The binder covered a surface of strands and loops on an IRF tryptophan pentad repeat domain-containing protein. Much of the site lay along one long loop, which presented exposed backbone and both acidic and basic side chains.

Target sequence: MSGSSGNGKLRQWLIEQVDTGKYPGLVWEDRERTVFHIPWKHAGKQDYNRDEDAALFKAWALFKGKYREGIDKPDPPTWKTRLRCALNKSSDFEELVGRSQLDVSEPFKVYRVIPDGTKREICIYIYIYIYIYIYIYKLR

Starting antibody Fv: VH: QVQLVQSGAEVKKPGASVKVSCKASGYTFTRYGIHWVRQAPGQGLEWMGRISPYSGNAKYAPRLQDRVTMTRDTSTSTVYMELSSLRSEDTAVYYCARFWTPKDLYWGQGTTVTVSS VL: DVVMTQSPLSLPVTLGQPASISCKSSQSLQDYGGYSSLNWFQQRPGQSPRRLIYEASKLDSGVPDRFSGSGSGTDFTLKISRVEAEDVGVYYCMQYPGRLYTFGQGTRLEIK

This is the structural model for those sequences.
């Protein structure tokens, strides 16, 4: 369990989860393992099943030490938000928005696995521009 | 086996409306969006829009959004495309299609709509 | 909205000779993985469209390897290494990365 947090942990962990086939609907689209589908059911849907539909998000929270079974209060919306934010900040994954289908009975997002090193540089430039903007206008 | 079976050919006069049906079978109707594409004689393919059979929400091509309406009936696993204020340039073959993944692409057989005075 | 522009619009070709069709998009179709969300379709006379190429360069199942796709970003090419009689038809590019899908105008391939 040693090592730093961040994108490196998510990349390896999530790819491993897709590879195992443990979570229904969390699957590779292609043999080359470059695109995967991730179930993304909203908690407000009539057929939502917390034990199934939040299972991946819970597993991420457990892996990151943000949730301890039997000690912490279950919080599926927070688990989902943490994985969403991790994916959005990641330089290793890009949502293919045109392939995602959120308005269907079994909603899912579609993600491209980015070759190492490409998206990280773009994310760094974005963070630098945001930081400079805040620094200039906030003067601190 | 996935099938999309469309309603039969229609002949309409300018100014009328046409409603084409597309009945889906061989899969869970609400799991995938249905697209409509048309092709005028001697012309290319034109994407008209997409409907979610789950919610009934649709998105339309900007050129057509004033005149096209897409609906569905989950009890019959059928989607509908209605085009109003028909003009002669609306004469075309109208296709429904399920575009789910690069490997999953299914077309209906097409419905010829002829608009003539 | 993304505009897809094909050239040529009419392509007469002698049997056994190569053919090349260009498609240009008004916006980049490339994702950060380096793949472009572009399909090539073939429509033979009297038939529904059939996909030949997806993600700009990947050959669809059952498509002869004399077809190939190349390009990225905004410029794409479909090539047929040796045109056969069954290749007669209209070829379309289509983009699909956003909320709206758009087709190119089509390229009519005919045997001279």
């Amino acid at each position: 369990m040693s090592g730093s947090s961040g994108n490196g942990k998510l990349r390896q962990w999530l790819i491993e989860q897709v590879d195992t086939g443990k979570y229904p609907g969390l699957v590779w689209e292609d043999r080359e393992r470059t695109v995967f589908h991730i179930p993304w059911k909203h908690a407000g849907k009539q057929d939502y099943n917390r034990d199934e539909d939040a299972a991946l998000f819970k597993a991420w929270a457990l892996f990151k030490g943000k949730y301890r079974e039997g000690i912490d209060k279950p919080d599926p919306p927070t688990w989902k938000t943490r994985l969403r934010c991790a994916l959005n900040k990641s330089s290793d994954f890009e949502e293919l928005v045109g392939r995602s289908q959120l308005d269907v009975s079994e909603p899912f997002k579609v993600y491209r696995v980015i070759p190492d090193g490409t998206k990280r540089e773009i994310c760094i430039y974005i963070y630098i521009y945001i930081y400079i903007y805040i620094y200039i206008y906030k003067l601190r | 086996q996935v099938q999309l079976v469309q309603s039969g050919a229609e002949v309409k006069k300018p100014g009328a409306s046409v409603k084409v049906s597309c009945k889906a079978s061989g899969y869970t109707f609400t799991r995938y969006g249905i697209h409509w594409v048309r092709q005028a004689p001697g012309q290319g393919l034109e994407w008209m829009g997409r409907i979610s059979p789950y919610s009934g929400n649709a998105k339309y091509a900007p050129r057509l959004q004033d005149r096209v309406t897409m609906t569905r009936d989950t009890s019959t696993s059928t989607v509908y495309m209605e085009l109003s204020s028909l003009r002669s340039e609306d004469t075309a073959v109208y296709y429904c299609a399920r575009f789910w993944t690069p490997k999953d692409l299914y077309w209906g057989q097409g419905t010829t709509v002829t608009v003539s005075s | 909205d993304v505009v897809m522009t094909q050239s040529p619009l009419s392509l007469p070709v002698t049997l056994g000779q190569p053919a090349s069709i260009s498609c240009k998009s008004s916006q980049s179709l490339q994702d950060y993985g380096g793949y472009s969300s572009l399909n090539w379709f073939q429509q033979r006379p009297g038939q529904s469209p059939r996909r030949l190429i997806y993600e700009a360069s990947k050959l669809d199942s059952g498509v002869p390897d004399r077809f190939s796709g190349s390009g990225s970003g905004t410029d794409f090419t479909l090539k047929i290494s040796r045109v056969e009689a069954e290749d007669v038809g209209v070829y379309y590019c289509m983009q699909y990365p956003g909320r709206l899908y758009t087709f190119g105008q089509g390229t009519r391939l005919e045997i001279k």

Residues are numbered sequentially along each chain, rather than by an antibody convention, and binder residues are labelled heavy or light. Every structure and every effect on binding described here was computed, not measured.

In the starting model, heavy CDR-H1 and CDR-H2 met target residues D103 to E106, while CDR-H3 reached target E29 and F108. The light chain lay over target E94, L96, R99 and R112. Each mutant was compared with the parent sequence, meaning the best design up to that point.

## Heavy Y54->I

Heavy Y54->I, in CDR-H2, ranked far lower than the parent sequence. The tyrosine had hydrogen-bonded to target K45 and rested against target D103, V104 and S105. Isoleucine has neither the hydroxyl nor the broad ring, a plausible cause of the loss, although the mutant could not be placed reliably on the target.

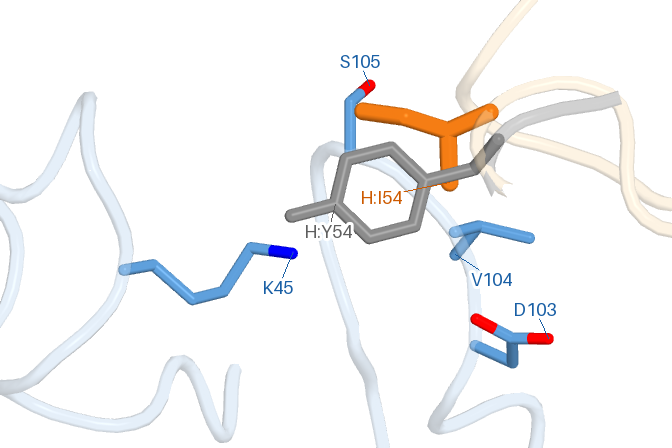
Heavy Y54->I, with the old side chain in gray, the new one in orange, and target K45, D103, V104 and S105 in blue. The close-ups each come from a single predicted structure, whose polar contacts are dashed; the discussion ignores those that don't recur across predictions.

## Light D31->W

The CDR-L1 replacement light D31->W was predicted to weaken binding. Aspartate had formed a salt bridge with target R112 and touched target L96, despite the like charge of target E94 nearby. Tryptophan lay against E94 instead, the binder shifted, and light Y35 met L96. The new packing apparently did not repay the lost charge pair.

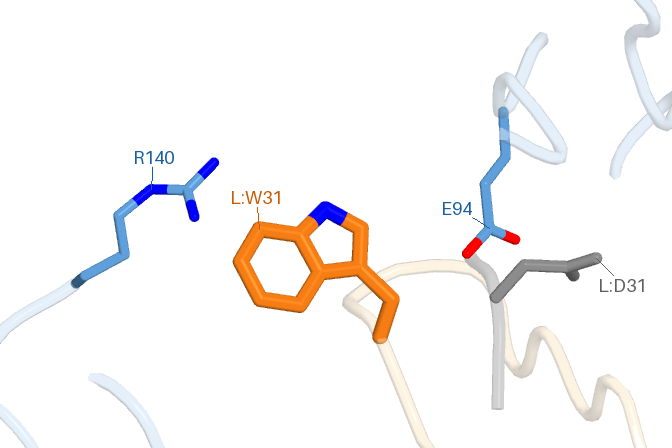
Light D31->W beside target E94 and R140, with the old binder laid onto the new pose.

## Light P97->N

The calculation disfavored light P97->N in CDR-L3. Proline had only grazed target G98, and asparagine found no lasting contact. Elsewhere, the heavy G33 backbone gained a hydrogen bond to target Q101, and heavy W100 met target R99. These gains did not explain the decline.

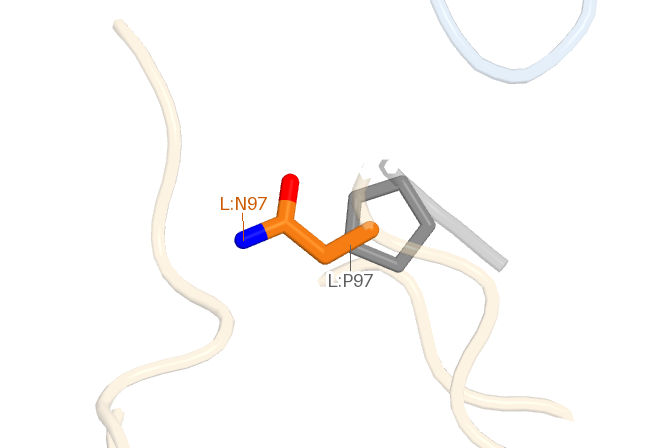
Light P97->N, with the old binder laid onto the new pose.

## Heavy R31->Y

Heavy R31->Y, in CDR-H1, was expected to hurt binding severely. Arginine had lain against target E106, whereas the mutant gave no dependable model of the complex. A flexible, positive side chain may have suited that acidic neighbor better than a rigid ring.

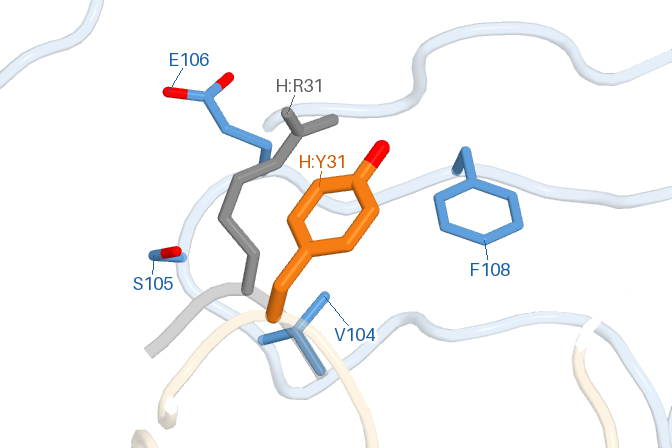
Heavy R31->Y with target V104, S105, E106 and F108.

## Light G33->M

With light G33->M in CDR-L1, the antibody was predicted to bind worse. Glycine had sat just within reach of target E94, R112, I114 and P115. The mutant's placement was uncertain, but methionine may have crowded this space or disturbed a loop shape that depended on glycine.

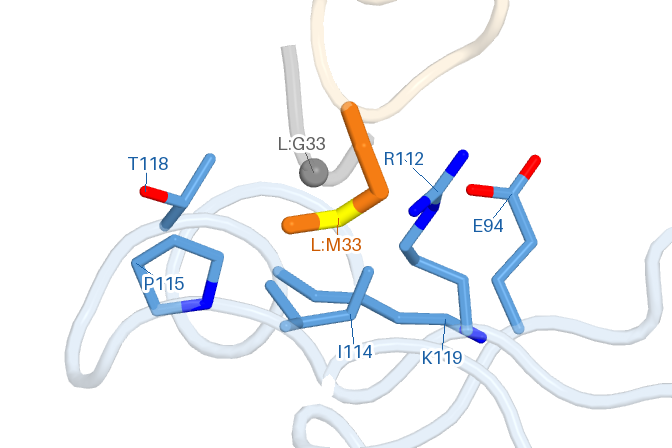
Light G33->M laid onto the earlier pose, near target E94, R112, I114 and P115.

## Light S37->L

Light S37->L, also in CDR-L1, ranked lower. Serine had made only glancing contact with target R99, and no trustworthy pose emerged with leucine. A larger, nonpolar group was perhaps hard to accommodate beside the charged arginine.

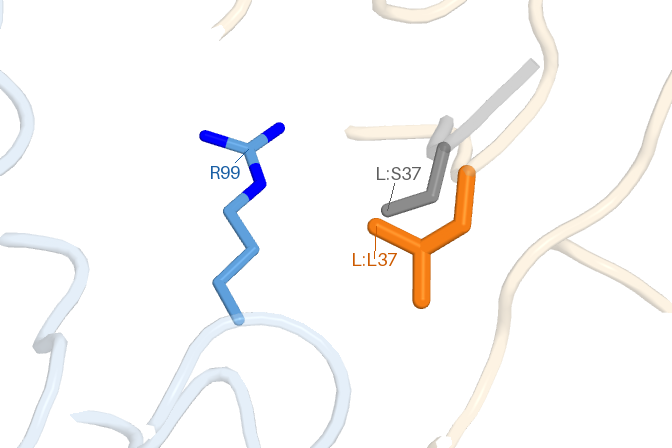
Light S37->L laid onto the earlier pose, near target R99.

## Heavy S52->Y

Heavy S52->Y, in CDR-H2, was strongly disfavored by the calculation. Serine had fitted against target D103 and hydrogen-bonded to its backbone. Tyrosine carries its hydroxyl much farther out and probably could not fit the same space, though the mutant's binding geometry remained unresolved.

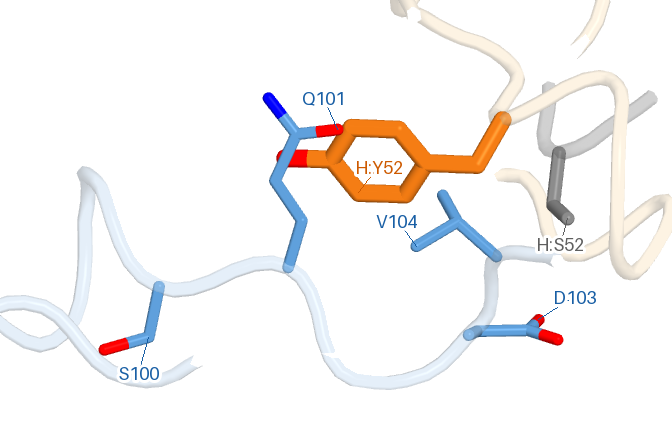
Heavy S52->Y laid onto the earlier pose, near target S100, Q101, D103 and V104.

## Heavy T101->V

Heavy T101->V, in CDR-H3, left predicted binding about the same. Threonine had brushed target E29 and H37, and the similarly shaped valine brushed target R99, suggesting that the hydroxyl contributed little. The starting design remained the parent sequence.

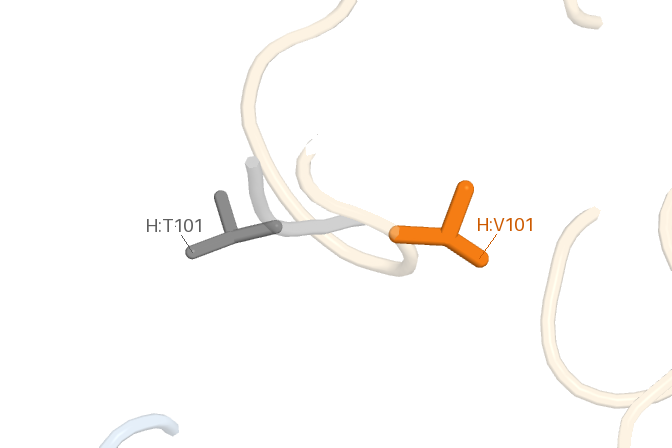
Heavy T101->V, with the old binder laid onto the new pose.

## Light P97->K

Light P97->K was predicted to strengthen binding and entered the parent sequence. Where proline had scarcely reached target G98, the lysine backbone hydrogen-bonded to that residue's backbone, as did light Y101. The heavy G33 backbone also bonded to target Q101.

Removing proline frees a backbone amide and may have let CDR-L3 settle differently. Yet asparagine had also removed proline and gained the Q101 bond while ranking lower, so neither change sufficed alone.

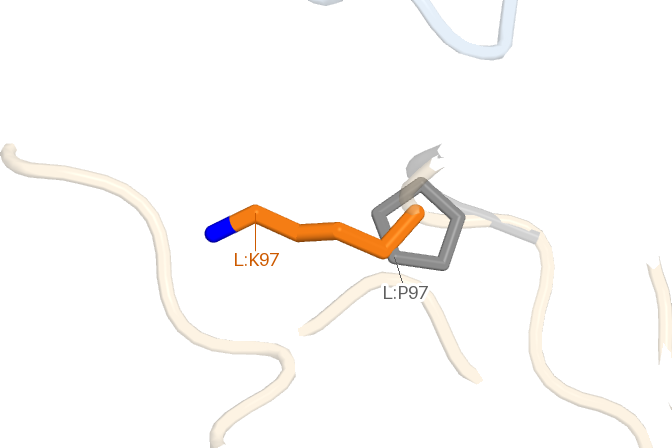
Light P97->K in close-up.

## Light Y32->R

The calculation favored light Y32->R in CDR-L1, and it was carried forward. In the parent sequence, tyrosine had lain against target E94, I114 and K119, with its backbone hydrogen-bonded to E94. Arginine kept that bond and the packing with E94 and I114, while adding a salt bridge to E94 and a hydrogen bond to the target F93 backbone. Its long stem and positive tip probably suited this partly acidic patch.

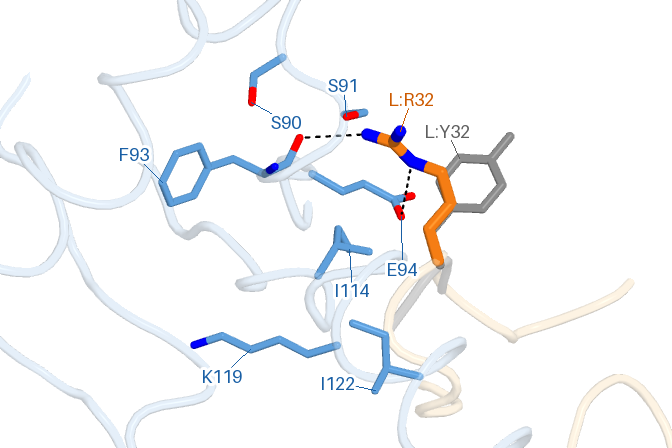
Light Y32->R among target S90, S91, F93, E94, I114, K119 and I122.

## Light D31->Q

Light D31->Q was expected to hurt binding and was not retained. Glutamine touched target E94 without charge repulsion, but gave up the salt bridge to target R112 and the contact with target L96. Light R32 also lost its salt bridge to E94, and heavy W100 left target Q101.

New hydrogen bonds, from light R32 to the target S90 backbone and from light K58 to target T34, were among gains that evidently fell short. As with tryptophan here, losing the negative charge facing R112 was a likely cost.

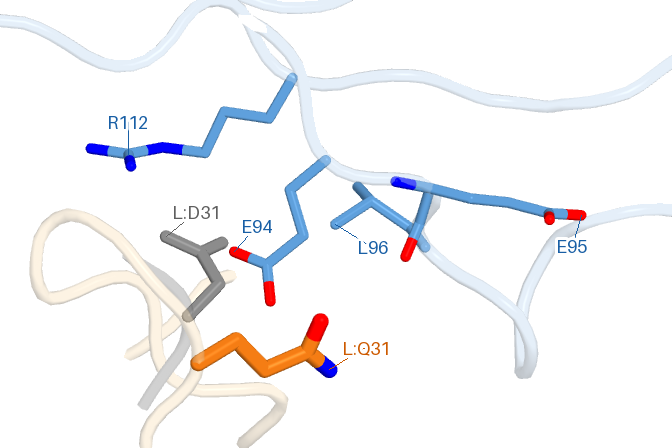
Light D31->Q with target E94, E95, L96 and R112.

## Heavy W100->P

The CDR-H3 mutant heavy W100->P ranked about level with the parent sequence, which was kept. Tryptophan had spread across target H37, Q101 and F108, whereas proline hardly reached Q101. The contacts did not explain why so much packing could be lost with so little effect.

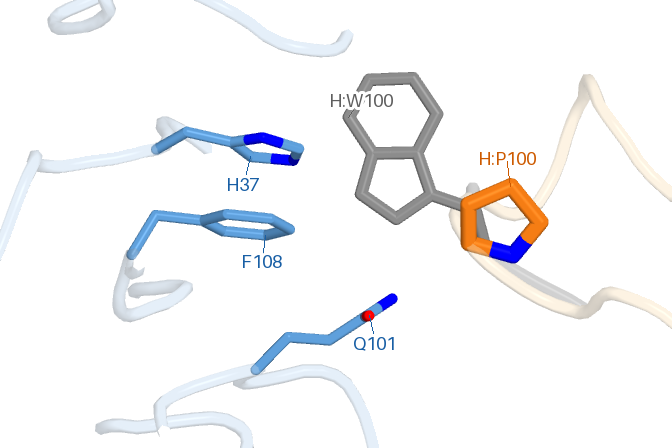
Heavy W100->P with target H37, Q101 and F108.

## Heavy G33->Y

With heavy G33->Y in CDR-H1, the antibody was predicted to bind better and became the parent sequence. The backbone hydrogen bond to target Q101 persisted. Tyrosine additionally nestled against target Q101, D103 and V104 and hydrogen-bonded to the backbone of target L102 and D103. Nearby, heavy Y32 met target F108, while heavy W100 lost contact with Q101. The ring probably filled space that glycine had left empty, with a hydroxyl suited to the exposed loop backbone.

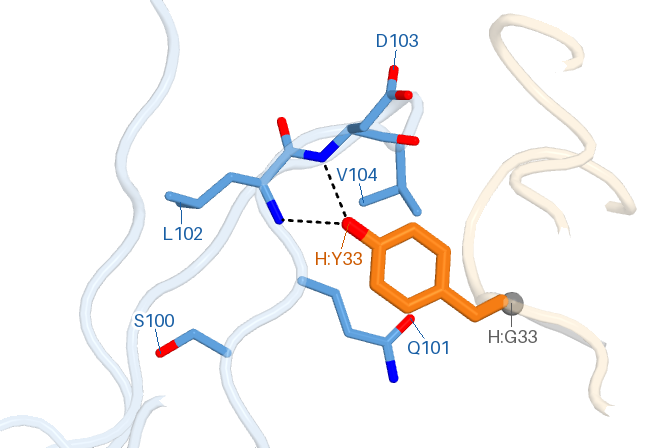
Heavy G33->Y along target S100, Q101, L102, D103 and V104.

## Heavy N57->K

Heavy N57->K, in CDR-H2, was essentially neutral in the calculation and was not adopted. Asparagine had hydrogen-bonded to target D103, which lysine only skirted. The opposite charges formed no salt bridge, although a looser attraction may have offset the missing bond.

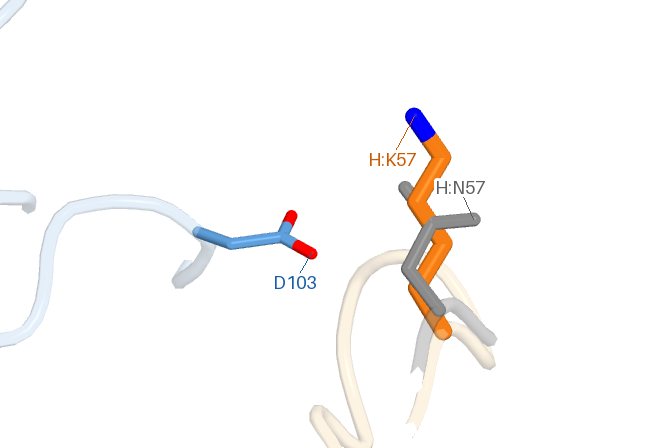
Heavy N57->K beside target D103.

## Heavy T30->N

Predicted binding hardly changed with heavy T30->N in CDR-H1, so threonine stayed. Asparagine lost the side-chain hydrogen bond to target S105 but preserved those made through its own backbone. The main chain therefore seemed to matter more here than the hydroxyl.

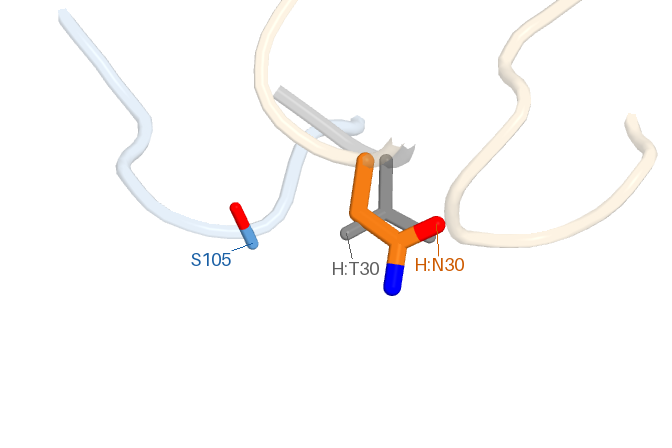
Heavy T30->N beside target S105.

## Light K97->H

Light K97->H ranked about the same as the parent sequence, and lysine was retained. Histidine made only faint contact with target V97 and G98 and lacked lysine's backbone hydrogen bond to G98. Neither that bond nor a full positive charge therefore appeared essential, and the direct contacts left the preference for lysine or histidine over proline or asparagine unexplained.

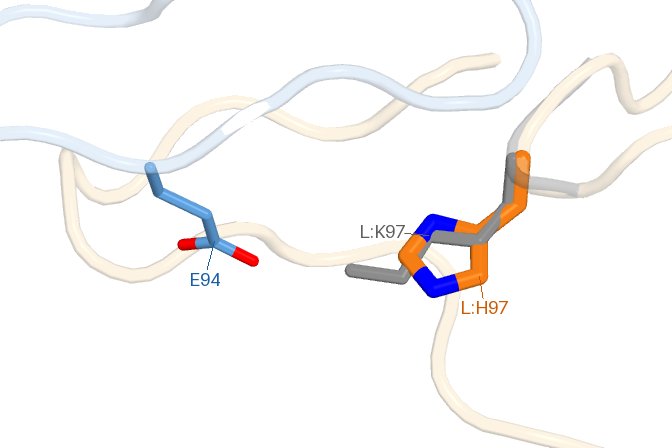
Light K97->H with target E94.

## The resulting design

The best design carried heavy G33->Y / light Y32->R / light P97->K. It ranked far higher than the start, and its interface was modelled with confidence.

Final sequence: VH: QVQLVQSGAEVKKPGASVKVSCKASGYTFTRYYIHWVRQAPGQGLEWMGRISPYSGNAKYAPRLQDRVTMTRDTSTSTVYMELSSLRSEDTAVYYCARFWTPKDLYWGQGTTVTVSS VL: DVVMTQSPLSLPVTLGQPASISCKSSQSLQDRGGYSSLNWFQQRPGQSPRRLIYEASKLDSGVPDRFSGSGSGTDFTLKISRVEAEDVGVYYCMQYKGRLYTFGQGTRLEIK

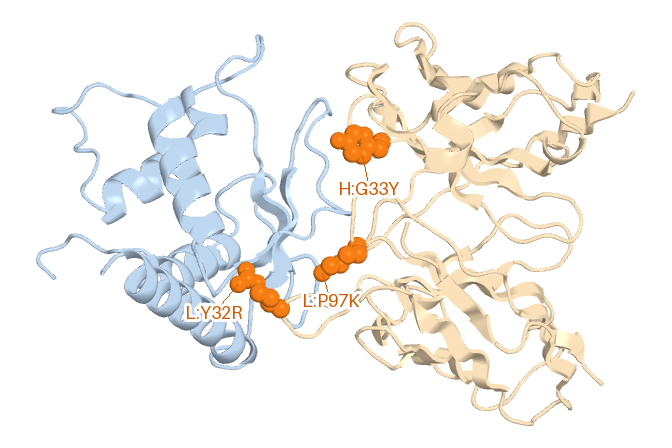
The final complex, with the target in pale blue, the binder in pale orange, and the side chains that differ from the start as orange spheres.

Along target Q101 to E106, the predictions favored tyrosines at heavy 33 and 54, combining ring packing with hydrogen bonds, a small serine at heavy 52, and arginine at heavy 31. Heavy S55 and N57 added hydrogen bonds to target D103, and the heavy 30 backbone held target S105. Heavy 30, 57, 100 and 101 each tolerated the replacement tried.

On the light chain, the predictions favored complementary charges: arginine at light 32 for target E94 and aspartate at light 31 for target R112. Light E55 also paired with target R99 and R112, though it was never varied. Lysine or histidine served best at light 97, near target G98. The changes to avoid, according to the calculation, were bulky side chains at heavy 52, light 33 and light 37, neutral ones at light 31, isoleucine at heavy 54, tyrosine at heavy 31, and asparagine at light 97.